# Fitting a nanobody to a bacterial DUF2949 protein

The site on this bacterial DUF2949 domain-containing protein poses a problem of mixed chemistry. Its largely helical surface sets methionines, leucines and aromatic rings beside charged and polar groups. A binder has to cover the greasy parts while leaving no buried polar group without a partner.

Target sequence: MKQEMNASHQEQLLDFLQEKLAISPKAIAMVLRLNEQNPGPLPMLLWQYGLISLEQLEQIFDWMAS

Starting nanobody sequence: QVQLVESGGGLVQAGGSLRLSCAASGSISSDNVMGWYRQAPGKQRELVAVIDNDDNTMYADSVEGRSTISSDNAKNTVYLQLSSLKPEDTAVYYCNAIEYLRGNPFRVVRYWGQGTQVTVSS

The two are predicted to dock like this:
């Protein structure tokens, strides 16, 4: 069997958003498109578009700093 | 390396106002988020307000309508104006900066100041 590939930091963040924070795949896809067109802090984009709570914003920042 | 120094804390009567300042020294990228957190005795640290480099702001519900975060990029300084202060606003207020790592939009470095005490008496 093939060894599992090491997850990229992007894949790890997306897993955190879905698995730990229960952020919908639709919201994640929208933010990824926005970030491609207007690169910026991902958590601020999620908050700006009303897709996460303030508690979730802090959890994302903590995860990204780990 | 970035160092954050808070000032402006102190003792104030309920209903009063304070302006907290956070001066950043050192080299910080233009893609950053700065903010204020607070921790009251026996409680967990909580986010108060954040501002990004485009002046987009967010506030915790507990201070919305009673606080304003702003930045002065010429001085590398972020301010938190607190008004209509209540005894429950008593806490150590910490400045925080979040800097994106170059070449990785999914990782950040967090910097913390030493904190400034705000005490609101009735």
């Amino acid at each position: 069997m093939k060894q599992e590939m090491n997850a990229s930091h992007q894949e790890q963040l997306l897993d955190f958003l879905q698995e730990k924070l229960a952020i919908s795949p639709k919201a994640i896809a929208m933010v990824l498109r926005l970030n491609e067109q207007n690169p910026g802090p991902l958590p601020m984009l999620l908050w700006q578009y009303g897709l996460i709570s303030l508690e979730q914003l802090e959890q994302i920042f903590d995860w990204m700093a780990s | 390396q970035v160092q954050l120094v808070e000032s402006g804390g102190g003792l104030v009567q309920a209903g009063g106002s304070l302006r907290l300042s956070c001066a950043a020294s050192g080299s910080i990228s233009s893609d950053n988020v700065m903010g204020w957190y607070r921790q009251a005795p026996g409680k967990q640290r909580e986010l108060v307000a954040v501002i990004d480099n485009d002046d987009n702001t967010m506030y915790a519900d507990s201070v919305e309508g009673r606080s304003t975060i702003s930045s002065d990029n010429a001085k590398n300084t972020v301010y938190l104006q607190l008004s209509s202060l209540k005894p429950e606003d008593t806490a150590v207020y910490y400045c925080n900066a979040i800097e994106y790592l170059r070449g990785n939009p999914f990782r950040v470095v967090r910097y913390w100041g030493q904190g400034t005490q705000v005490t609101v008496s009735s």

All structures and binding outcomes here come from models, not from measurements. Numbering runs sequentially along each chain, without an antibody scheme. Substitutions are always in the binder, and target residues are labelled as such. Each variant is built on and compared with the template, the best design so far.

## 1. Gly103 to Asp, Phe106 to Tyr

The predicted verdict on this pair is an improved binder. In CDR3, Gly103 has no steady contact, whereas Asp forms a salt bridge with target Lys2 and a backbone hydrogen bond to target Asn6. Tyr106 keeps the phenylalanine's packing on target Gln10 and Leu13, adding contact with target His9 and a hydrogen bond to that glutamine. Either new polar pairing could explain the gain. This variant becomes the template.

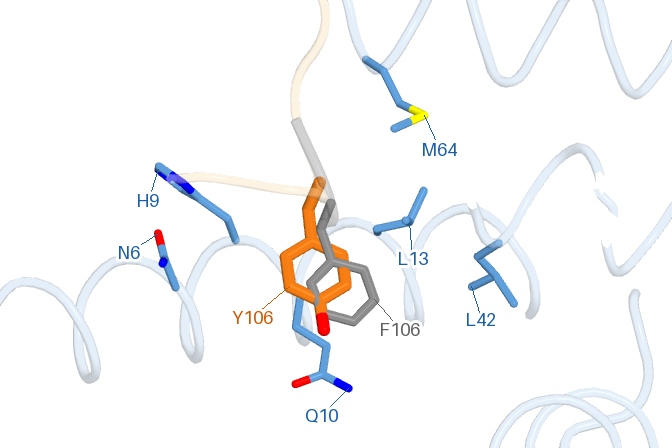
Phe106 to Tyr near target His9, Gln10 and Leu13, with the old side chain gray, the new one orange and target residues blue. Only one of the repeated predictions is pictured each time, with dashes for its possible hydrogen bonds; some don't hold up in repeat predictions, and the text doesn't count them.

## 2. Asn56 to Ile, Tyr106 to Ser, Arg110 to Ser

For predicted binding, these substitutions are very harmful, leaving no reliable pose. Asn56 in CDR2 only grazes the target, but serine can probably replace neither the ring of Tyr106 nor the salt bridges from Arg110, in CDR3, to target Glu58 and Asp62.

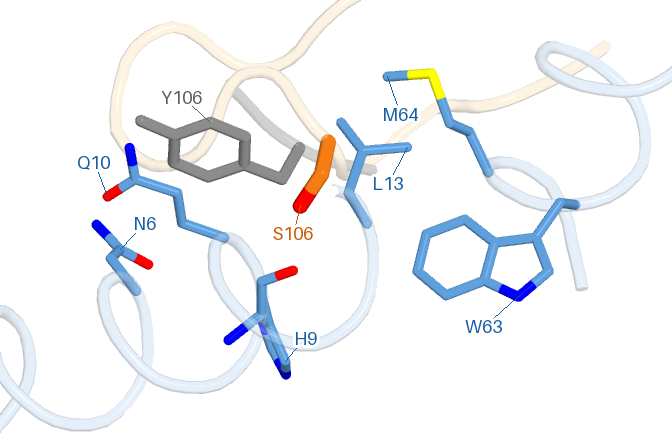
Tyr106 to Ser, overlaid on the template's pose near target His9, Gln10 and Leu13.

## 3. Tyr106 to Gln

This substitution leaves predicted binding about unchanged. Gln still packs on target His9 and Gln10 but loses the hydrogen bond and the contact with target Leu13, and Asp103 loses its bonds too. Meanwhile, binder Val33 and Val50 gain packing on target Trp47, which may compensate. The template stays.

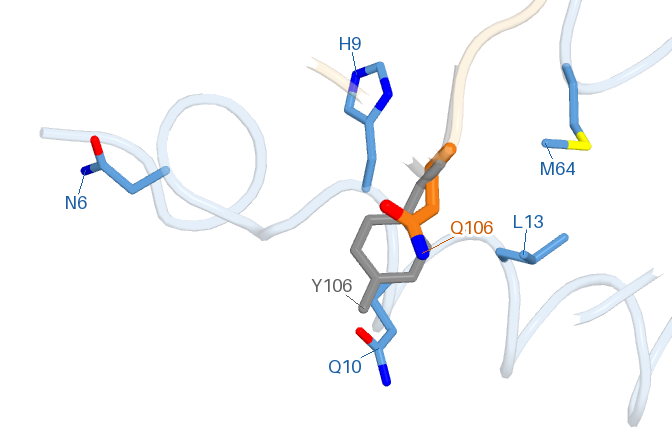
Tyr106 to Gln near target His9, Gln10 and Leu13.

## 4. Val33 to Ala, Asn104 to Tyr, Arg107 to Ala

Carrying these substitutions, the binder is predicted to interact far more weakly than the template, with no dependable placement. In the template, Val33 in CDR1 rests on target Met44 and Phe61. In CDR3, Asn104 hydrogen-bonds to target His9, and Arg107 to the backbone of target Met64 and Ser66. Losing any of these might matter.

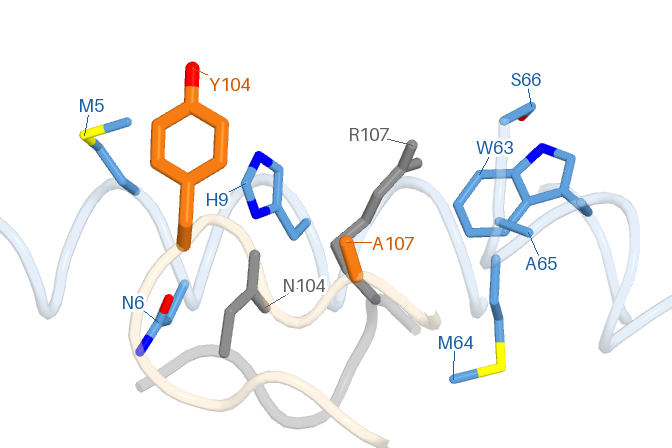
Arg107 to Ala and Asn104 to Tyr, overlaid on the template's pose near target His9, Met64 and Ser66.

## 5. Asn56 to Val, Pro105 to Lys, Tyr106 to Phe

The computed verdict is a severely impaired binder, whose position is uncertain. Asn56 and Pro105 make little contact, and the starting design already has Phe106, so contacts explain little. Removing proline may loosen CDR3, though no variant tests that alone.

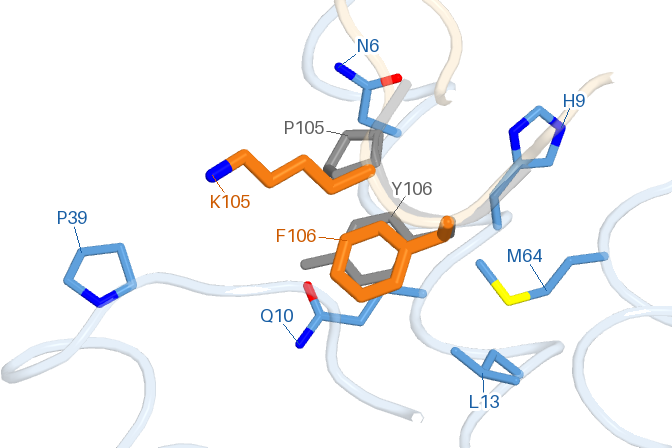
Tyr106 to Phe and Pro105 to Lys near target Asn6, His9 and Gln10.

## 6. Asp52 to Ser

For predicted binding, this CDR2 substitution is highly beneficial. Asp lies against target Met44, while Ser packs on target Trp47. Binder Val33 and Val50 also reach that tryptophan, and Val50 gains target Leu54, although Asn104 stops packing on target His9. Burying a carboxylate against nonpolar groups is costly, so a small neutral residue probably lets these surfaces close together. This becomes the template.

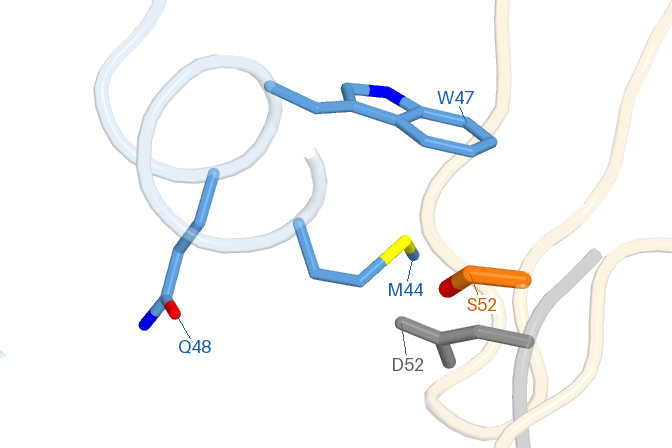
Asp52 to Ser near target Met44 and Trp47.

## 7. Met58 to Lys

This substitution greatly weakens predicted binding. Met58 in CDR2 covers target Trp47, Ser53, Leu54 and Leu57, but Lys keeps only the tryptophan, with which binder Val33 and Ser52 now lose contact. The side chains are similarly long, so the likely problem is a charged tip on a greasy patch.

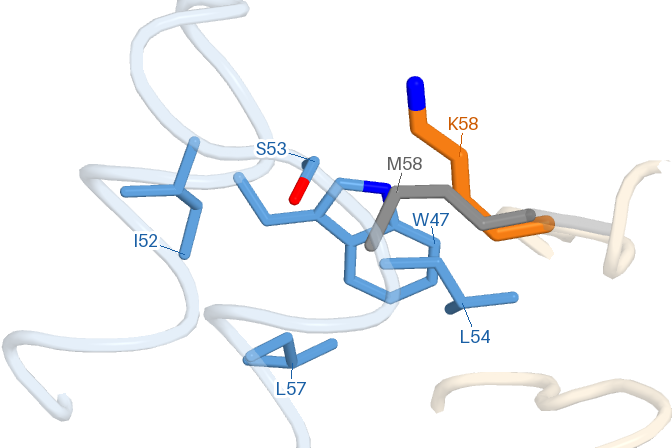
Met58 to Lys near target Trp47, Leu54 and Leu57.

## 8. Ser52 to Met, Tyr100 to Met

With this pair, the modelled interaction is weaker than the template's. Met52 adds target Met44 to its contact with target Trp47. In CDR3, Met100 keeps target Pro41 and Met44 but loses target Met64, and binder Met58 slips off target Leu57. Crowding at 52 or the missing ring at 100 could be responsible.

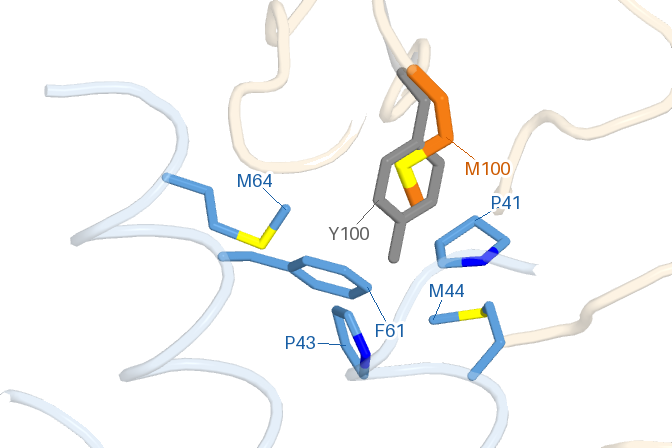
Tyr100 to Met near target Pro41, Met44 and Met64.

## 9. Pro105 to Asn, Tyr106 to His, Arg107 to Leu

The prediction here is a badly impaired binder without a trustworthy pose. Together these changes remove the proline's restraint, the tyrosine that hydrogen-bonds to target Gln10, and the arginine that bonds to the backbone of target Ser66. Their effects cannot be separated.

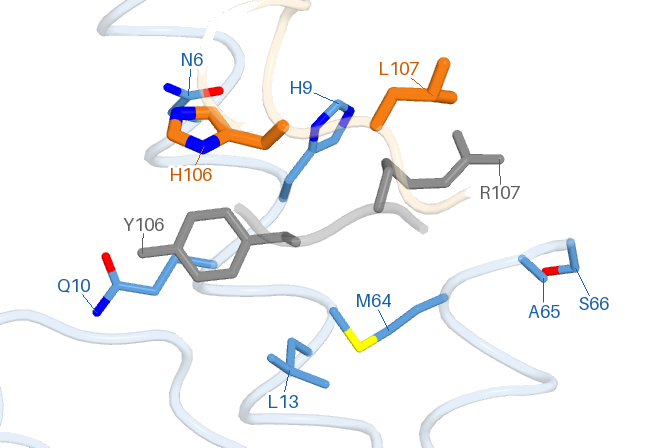
Tyr106 to His and Arg107 to Leu, overlaid on the template's pose near target Gln10 and Ser66.

## 10. Asp103 to His, Asn104 to Thr, Arg110 to His

For modelled binding, this set is very damaging, and no clear pose emerges. Mostly neutral histidine is a poor stand-in for either Asp103, paired with target Lys2, or Arg110, paired with target Glu58 and Asp62. The bond from Asn104 to target His9 is also at risk.

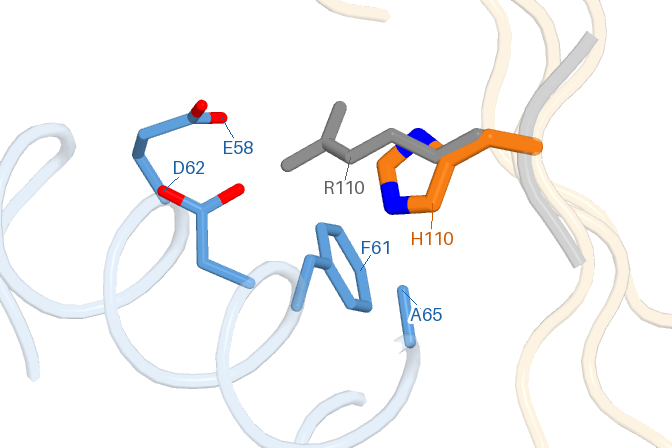
Arg110 to His, overlaid on the template's pose near target Glu58 and Asp62.

## 11. Tyr106 to Gln

On the present template, this substitution sharply weakens predicted binding. Gln retains packing on target His9 and Gln10 but gives up the hydrogen bond and the contacts with target Asn6 and Leu13. In variant 3, new packing on target Trp47 may have offset such losses. This template already has that packing.

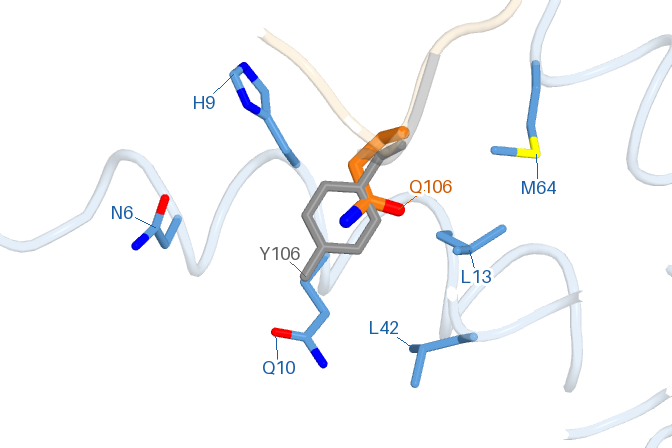
Tyr106 to Gln near target Asn6, His9, Gln10 and Leu13.

## 12. Ile98 to Val, Asn104 to Asp, Tyr106 to His

Carrying these CDR3 substitutions, the binder is expected to bind far more weakly than the template. Yet Val98 still touches target Phe61, Asp104 still bonds to target His9, and His106 keeps the tyrosine's packing partners. The hydrogen bond to target Gln10 disappears, but contacts hardly explain so large a drop.

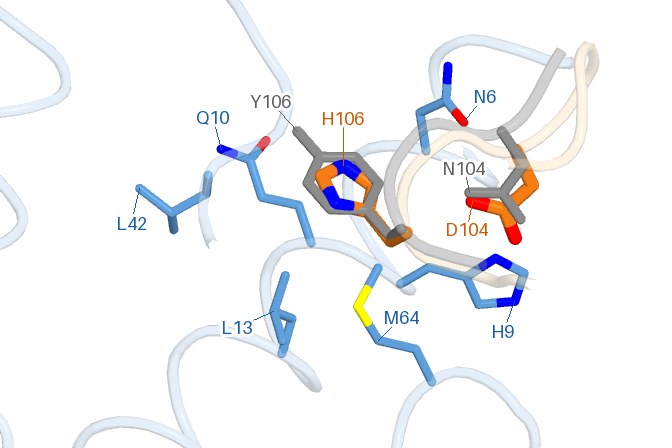
Tyr106 to His and Asn104 to Asp near target His9, Gln10 and Leu13.

## 13. Val33 to Ile, Asn56 to Met, Asn104 to Arg

The modelled verdict is a greatly impaired binder that cannot be placed with confidence. In the template, Val33 sits against target Met44, Trp47 and Phe61, Asn56 rests on the same tryptophan, and Asn104 bonds to target His9. Every replacement is larger, so crowding is plausible.

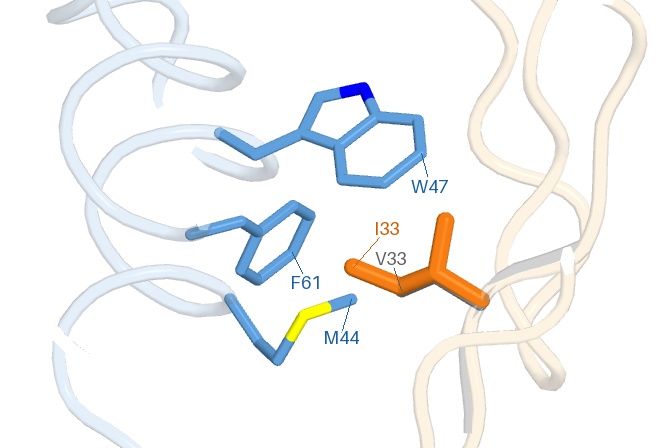
Val33 to Ile, overlaid on the template's pose near target Met44, Trp47 and Phe61.

## 14. Val50 to Asp, Ile98 to Leu

For predicted binding, this pair is severely harmful and yields no convincing pose. Asp would put a charge where Val50 in CDR2 meets target Trp47 and Leu54. That is the likelier cause, although Leu98 may also fit target Phe61 less well than Ile does.

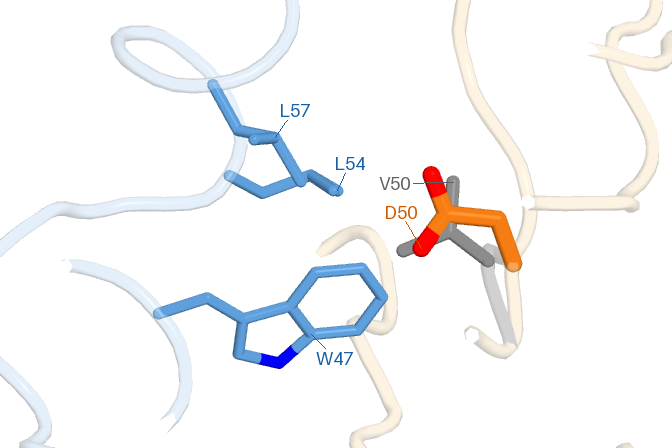
Val50 to Asp, overlaid on the template's pose near target Trp47 and Leu54.

## 15. Tyr100 to Phe, Tyr106 to Gln, Val108 to Ala

Together these substitutions strengthen predicted binding. Phe100 keeps the tyrosine's partners and adds target Phe61. Ala108 loses target Ala65 but preserves the backbone-to-backbone hydrogen bond with target Met64.

Gln106 trades the bond to target Gln10 for bonds to the backbone of target Gly40 and Leu42, while its own backbone bonds to target His9. It packs on target Gln10, Leu13, Pro41 and Leu42, and binder Pro105 settles on target Gly40 and Pro41. Asn104 loses its bond to target His9, and Met58 its contact with target Leu57.

Since Gln106 alone never helps, the smaller residues at 100 and 108 may let CDR3 reseat. This becomes the template.

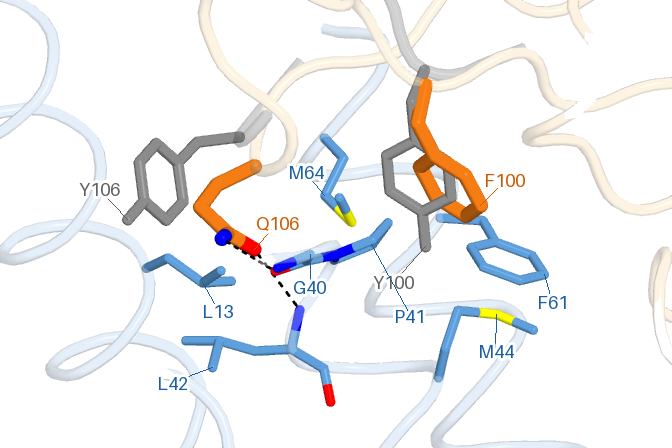
Tyr106 to Gln and Tyr100 to Phe near target Gly40, Pro41, Leu42 and Phe61.

## 16. Ala108 to Met

With Met108, the computed interaction is weaker than the template's. The longer side chain adds packing on target Phe61 and Ala65, but the backbone hydrogen bond to target Met64, which both Val and Ala allow, is lost. Bulk probably holds the backbones apart.

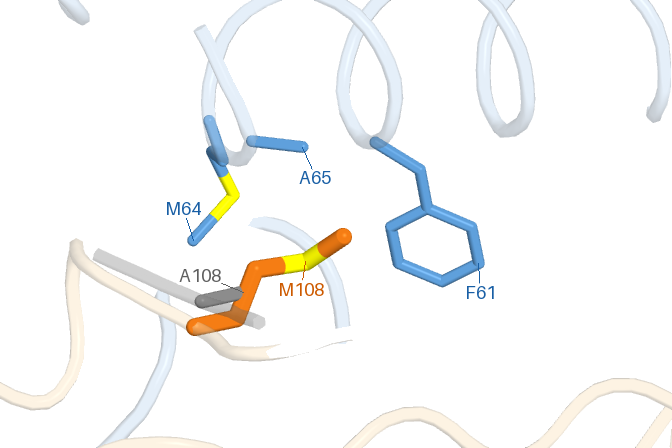
Ala108 to Met near target Phe61, Met64 and Ala65.

## 17. Asn56 to Asp, Arg107 to Phe

The predicted verdict is a much impaired binder. Asp56 still touches target Trp47, now bringing a charge beside the ring. Phe107 keeps target His9 and adds target Asn6, but Pro105 and Gln106 lose their contacts with target Gly40, and Gln106 leaves target Pro41. Either the charge or the shifted loop may outweigh small packing gains elsewhere.

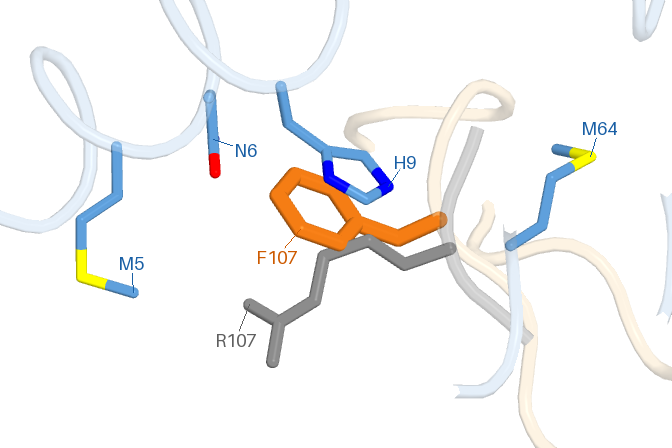
Arg107 to Phe near target Asn6 and His9.

## What this target wants from a binder

The best design is variant 15, predicted to bind far better than the start and modelled with a confident interface. It carries Asp52 to Ser, Tyr100 to Phe, Gly103 to Asp, Phe106 to Gln and Val108 to Ala.

Final sequence: QVQLVESGGGLVQAGGSLRLSCAASGSISSDNVMGWYRQAPGKQRELVAVISNDDNTMYADSVEGRSTISSDNAKNTVYLQLSSLKPEDTAVYYCNAIEFLRDNPQRAVRYWGQGTQVTVSS

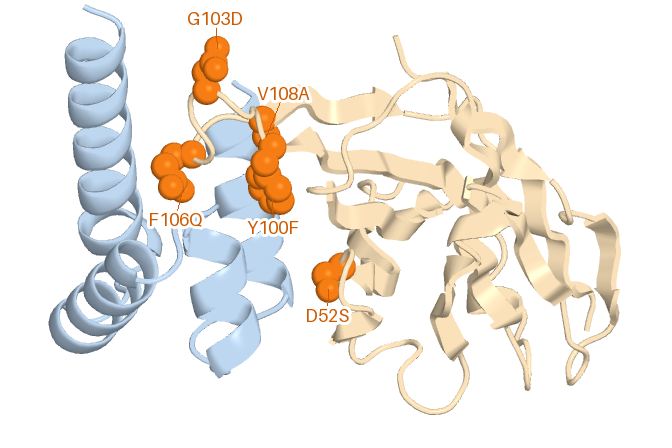
The final complex, with the target pale blue, the binder pale orange and side chains that differ from the start as orange spheres.

The predictions favor uncharged cover for target Met44, Trp47, Leu54 and Phe61, supplied by binder Val33, Val50, Met58, Ile98 and an aromatic ring at 100, with a small neutral residue at 52. Framework Leu47 and Tyr37 extend the interface to target Leu54 and Glu58, though neither is varied.

Around this patch, the favored designs pair Asp103 with target Lys2, and Arg110 with target Glu58 and Asp62. They retain Pro105 and Arg107, although these residues are only ever changed alongside others. Position 106 suits a hydrogen-bonding side chain that also reaches target Leu13: Tyr, or Gln when accompanied by Phe100 and Ala108.

The predictions argue against charge on the greasy patch, and against bulk at 108 that costs the backbone bond to target Met64.